# Fitting a minibinder helix to thioredoxin

A tyrosine near the C-terminus of Peptostreptococcus thioredoxin offered a binder both an aromatic ring to lean against and a hydroxyl for hydrogen bonding. Around it lay leucines of the same helix and a neighboring pair of strands. Every structure and binding outcome described here was predicted by computation, not measured.

Target sequence: MKLLVWNKENSIEDVIKKDKIVILEFGSEVCGACKSINYKLSNWIEEREGIVGYYIAVEDNMELAAELGIFSSPVVMVYVEEALTIREAGYFGLEQILKDILRYKNLLEDK

Starting minibinder, 69 residues: GREGLSPKEIIRLEALENEFKWRRQFFRERAAFPADDDEDREEQLAAYLIFRAAFRRYLRLRRRLLRRS

The binder met the target with its first helix. Binder Pro7 rested on target Leu107, and Ile11 lay against target Val80, Tyr104 and Leu108. Binder Glu14 formed a salt bridge with target Arg103 and a hydrogen bond to Tyr104. Target Thr85 touched binder Ala15 and hydrogen-bonded through its backbone to binder Asn18. Farther along, binder Trp22 and Phe26 met target Arg87 and Phe71, respectively. All substitutions below were in the binder.

## The contact face of the first helix

The first variant changed Glu14 to Asp, Trp22 to His and Phe26 to Met, and was expected to be a much stronger binder than the start. Asp14 kept both polar interactions and also packed against target Thr85 and Tyr104, while His22 and Met26 retained their predecessors' partners. Binder Asn18 moved its hydrogen bond to the backbone of target Leu84 and settled against Thr85 and Ile86, as binder Ala15 lost its packing on Thr85. Smaller side chains may have let the helix sit more snugly, though no substitution could be credited alone. This variant became the current lead.

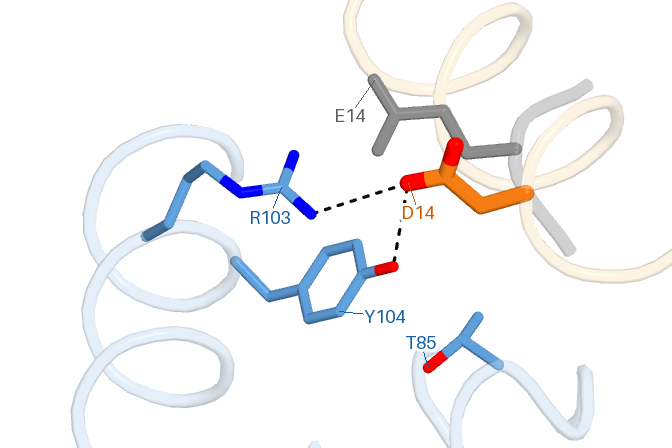
Glu14 to Asp, with the old side chain in gray, the new one in orange, and target Thr85, Arg103 and Tyr104 in blue. Each close-up shows one of several predicted models, with close polar atoms joined by dashes; the discussion ignores those that don't recur across predictions.

Changing Ile10 to Ala, Ile11 to Asp and Asn18 to Gln was strongly disfavored by the calculation. In the current lead, Ile10 covered target Leu107 and Ile11 lay against target Val80 and Tyr104, but the variant could not be placed reliably. Trimming one hydrophobic side chain and charging its neighbor plausibly undermined this patch, since a carboxylate is costly to remove from water.

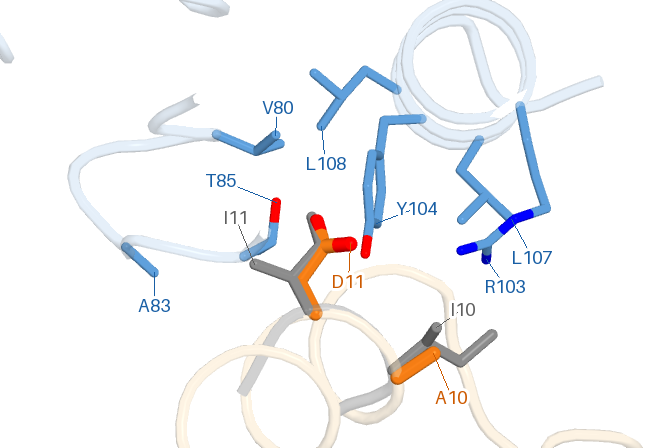
Ile11 to Asp and Ile10 to Ala, overlaid on the earlier pose near target Val80, Tyr104 and Leu107.

A variant with Ile11 to Ser, Asn18 to Phe and His22 to Glu was expected to be a much weaker binder. No dependable binding arrangement emerged. Serine probably could not fill the space by target Val80 and Tyr104, and phenylalanine's side chain could not reproduce the hydrogen bonds from Asn18 to the backbone of target Leu84 and Arg87. Any attraction between Glu22 and target Arg87 apparently did not compensate.

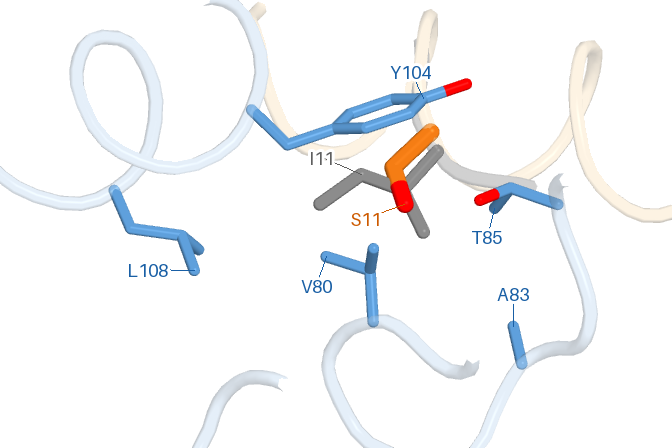
Ile11 to Ser, overlaid on the earlier pose near target Val80, Tyr104 and Leu108.

Next came Pro7 to Ala, Asn18 to Val and Arg67 to Thr, which the calculation favored. Ala7 still rested on target Leu107, and position 67, in the second helix, had no lasting target contact before or after. Val18 gave up the hydrogen bonds to the target backbone and packed against Leu84 and Thr85, suggesting that a compact nonpolar contact could substitute for polar ones here. All three substitutions were carried forward in the current lead.

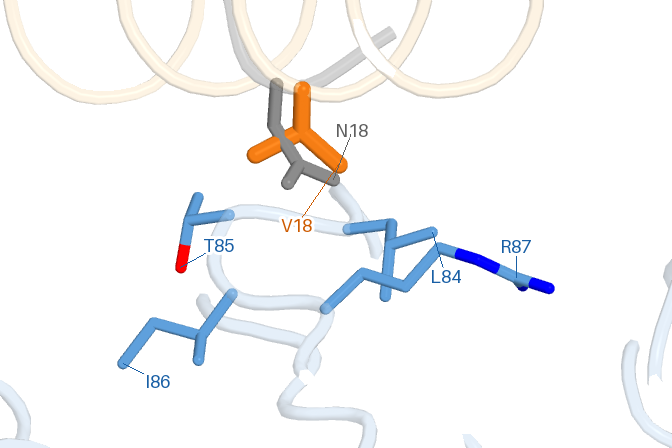
Asn18 to Val beside target Leu84, Thr85, Ile86 and Arg87.

The combination of Asp14 to Trp, Ala15 to Trp and His22 to Asn was heavily disfavored. In the current lead, Asp14 hydrogen-bonded to target Tyr104, Ala15 grazed target Ala83, Leu84 and Thr85, and His22 both packed against and hydrogen-bonded to target Arg87. The variant had no trustworthy placement, perhaps because adjacent tryptophans were too bulky for this close approach.

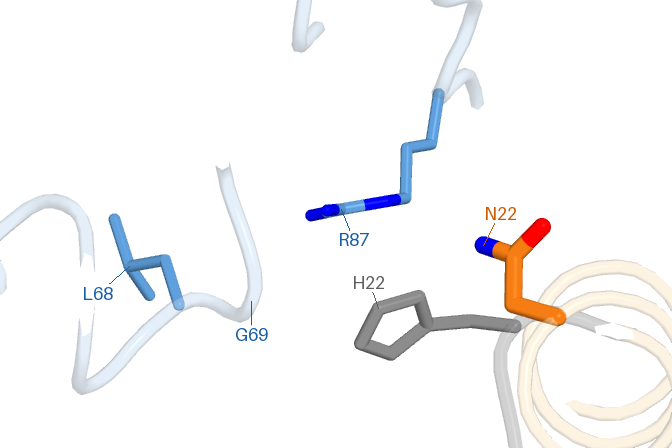
His22 to Asn, overlaid on the earlier pose near target Leu68, Gly69 and Arg87.

With Ala7 to Trp, Ile11 to Tyr and His22 to Tyr, the design was expected to be a far weaker binder. The original residues had met target Leu107, Val80, Tyr104 and Arg87, whereas the variant's position was uncertain. Large rings along the contact face may have held the helix away from the target.

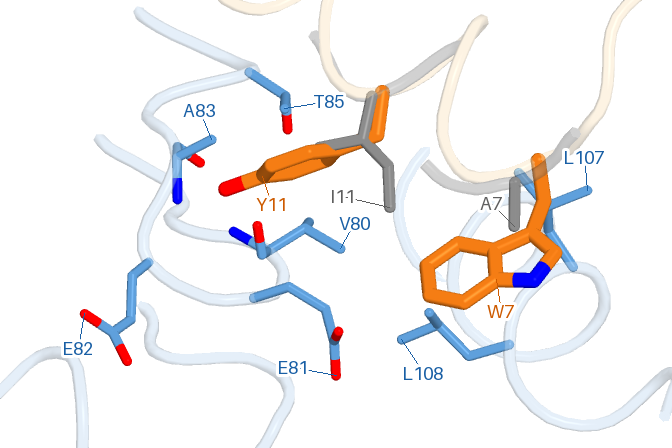
Ile11 to Tyr and Ala7 to Trp, overlaid on the earlier pose near target Val80, Leu107 and Leu108.

## Around the first helix and its flanking loops

Substituting Ser6 to Thr, Ala31 to Met and Ala35 to Ser left predicted binding about the same. Positions 6 and 35 lay in loops and position 31 in the first helix, and none engaged the target consistently in either form. The current lead was retained.

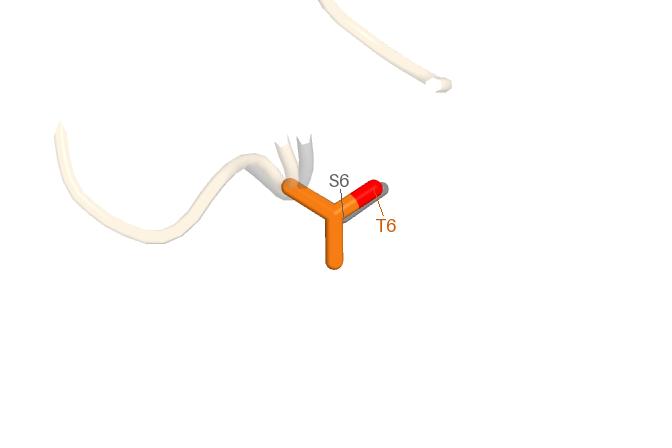
Ser6 to Thr, with no target residue close enough to be drawn.

The calculation neither favored nor disfavored Arg12 to Glu, Ala31 to Met and Thr67 to Gly. None of these positions held a stable target contact, which probably explained why even a charge reversal was tolerated. Binder Met26 gained a contact with target Gly69 without evident benefit, and the substitutions were not kept.

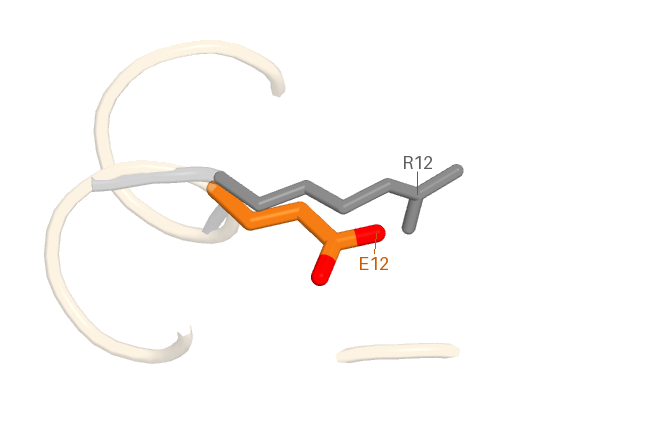
Arg12 to Glu, with no target residue near enough to show.

A variant carrying Ala7 to Asp, Ile11 to Ser and Ala15 to Leu was expected to bind much more weakly. It could not be positioned with confidence. Polar side chains replaced those that had met target Leu107, Val80 and Tyr104, probably weakening hydrophobic packing, while leucine may have crowded the strand that Ala15 had only brushed.

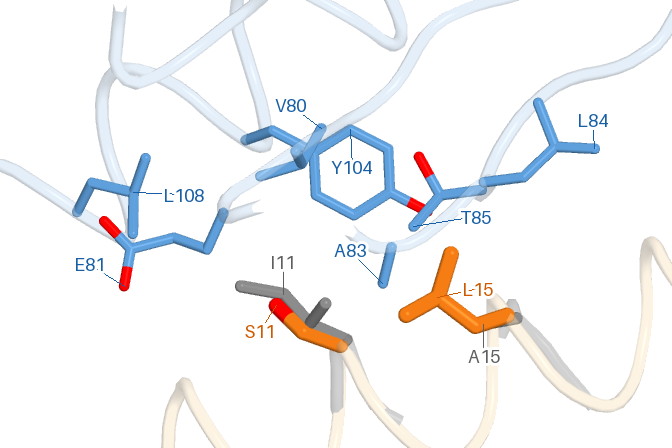
Ile11 to Ser and Ala15 to Leu, overlaid on the earlier pose near target Val80, Ala83, Leu84 and Tyr104.

## Between target Tyr104 and the strand at Thr85

Together, Ile10 to Leu, Ala15 to Val and Val18 to Ile were strongly disfavored. Leu10 left target Leu107 for Tyr104, where it packed and made a backbone hydrogen bond. Val15 only skimmed the strand, Ile18 extended to target Ile86, and binder Ile11 picked up target Thr85. Meanwhile, binder His22 lost both its packing and its hydrogen bond with target Arg87. The added bulk may have shifted the helix, gaining local contacts at the expense of one farther along.

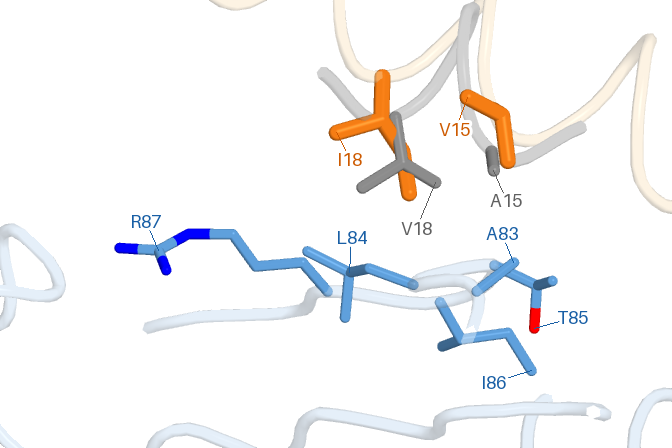
Val18 to Ile and Ala15 to Val beside target Ala83 through Arg87.

A much weaker binder was expected from Ile10 to Val, Ile11 to Ser and Asp14 to Thr. The prediction gave no reliable complex. Smaller residues at positions 10 and 11 presumably covered less of target Leu107, Val80 and Tyr104, and threonine lacked the carboxylate that had suited the tyrosine's hydroxyl.

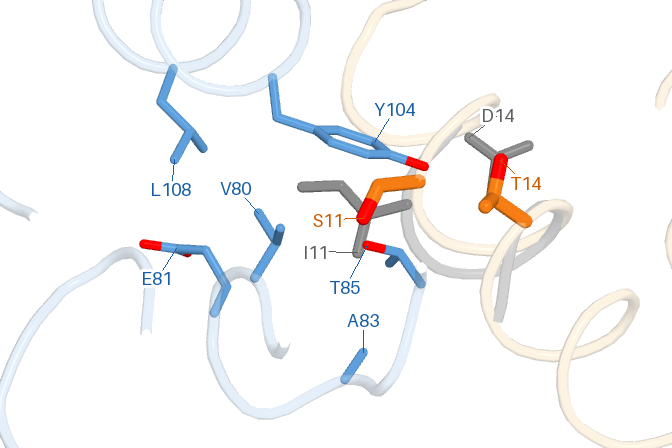
Ile11 to Ser and Asp14 to Thr, overlaid on the earlier pose near target Val80, Thr85 and Tyr104.

The variant with Ala7 to Glu, Ala15 to Tyr and Val18 to Asp was sharply disfavored. Its placement was unresolved, so only the old contacts offered clues. Acids replaced the nonpolar partners of target Leu107 and Leu84, and a large ring replaced a methyl group beside the strand. Any of these could have contributed.

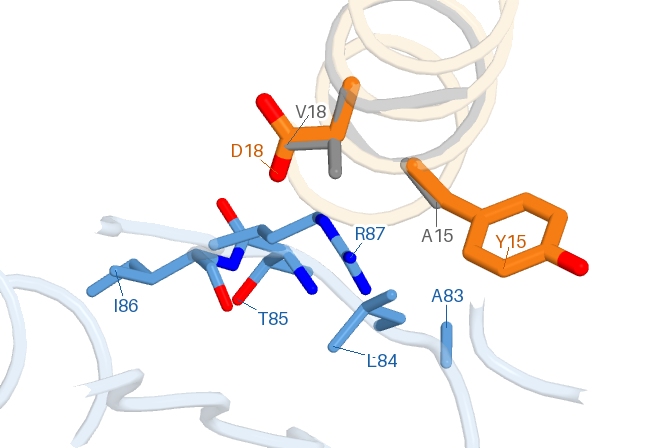
Val18 to Asp and Ala15 to Tyr, overlaid on the earlier pose near target Ala83 through Arg87.

Changing Asp14 to Glu, Ala15 to Gly and Val18 to Ile was expected to give a far weaker binder. Glu14 kept the hydrogen bond to target Tyr104 and formed a salt bridge with Arg103, but no longer packed against Thr85 or Tyr104. Ile18 lost target Leu84, Gly15 made only glancing contact, and binder Ile11 gained target Leu108. Looser central packing may have outweighed the gains, and glycine may also have destabilized the helix.

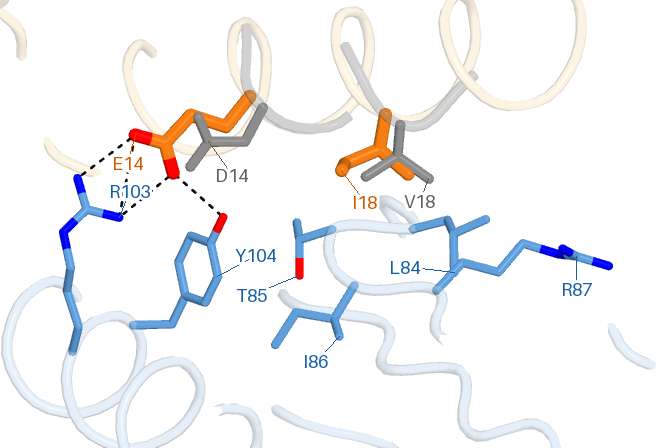
Val18 to Ile and Asp14 to Glu beside target Leu84, Thr85, Arg103 and Tyr104.

## The contact helix and its surroundings

Predicted binding was essentially unchanged by Gly4 to Asn, Ser6 to Thr and Leu59 to Gln. These sites, in the opening loop and second helix, made no persistent target contact with either set of side chains. The current lead stayed in place.

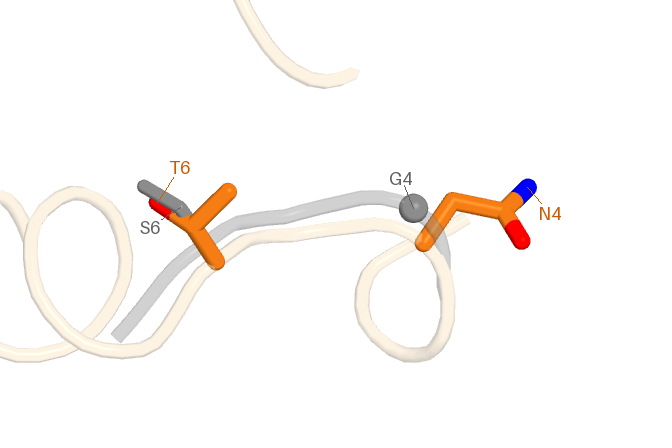
Gly4 to Asn and Ser6 to Thr, with no target residue within drawing distance.

The set of Ile11 to Leu, Asp14 to Leu and His22 to Gln was strongly disfavored by the calculation. Leu11 kept target Val80 but traded Tyr104 for Glu81. Leu14 still packed against target Thr85 and Tyr104 but lost the hydrogen bond, whereas Gln22 preserved both kinds of interaction with target Arg87. Poorer engagement of the tyrosine was therefore a plausible cause.

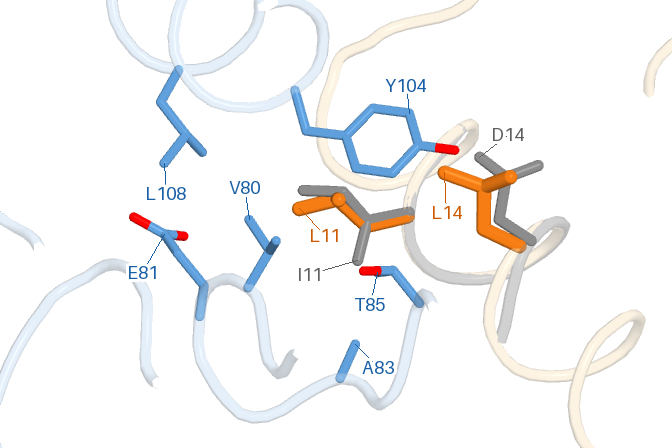
Ile11 to Leu and Asp14 to Leu beside target Val80, Glu81, Thr85 and Tyr104.

A variant with Arg30 to Gln, Asp37 to Thr and Phe55 to Leu was expected to bind about as well as the current lead. The positions lay in the first helix, a loop and the second helix, all without sustained target contact before or after. It was not adopted.

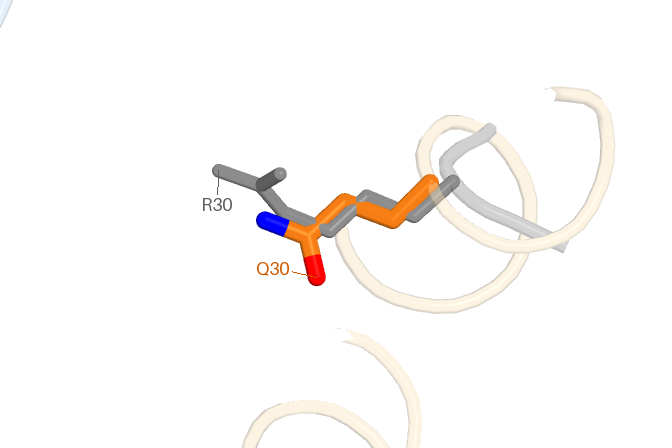
Arg30 to Gln, with no target residue close enough to appear.

## The whole interface

The best design overall carried Pro7 to Ala, Glu14 to Asp, Asn18 to Val, Trp22 to His, Phe26 to Met and Arg67 to Thr. It was expected to be a much stronger binder than the start, and its interface was predicted with confidence.

Final sequence: GREGLSAKEIIRLDALEVEFKHRRQMFRERAAFPADDDEDREEQLAAYLIFRAAFRRYLRLRRRLLTRS

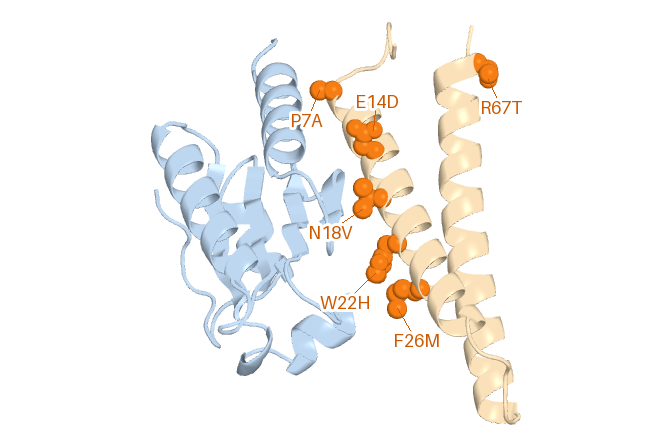
The final complex, with the target pale blue, the binder pale orange, and side chains that differ from the start as orange spheres.

The predictions favored one helical face bearing modestly sized side chains. Binder Ala7 and Ile10 supplied nonpolar cover for target Leu107, and Ile11 did so for target Val80 and Tyr104. A short acid at binder position 14 combined packing on target Thr85 and Tyr104 with a hydrogen bond to the tyrosine. Beyond it, the favored binder had a small Ala15, a compact Val18 against target Leu84 and Thr85, a hydrogen-bonding His22 against target Arg87, and a hydrophobic Met26 against target Phe71.

The predictions disfavored combinations that put polar residues at position 11, acids at 7 or 18, or large aromatics along the contact face from 7 to 18. Even conservative replacements of Ile10, Ile11, Asp14, Ala15 or Val18 appeared only in disfavored variants, while changes confined to positions without target contacts mattered little. Because substitutions always came in groups, these preferences applied most securely to the face as a whole.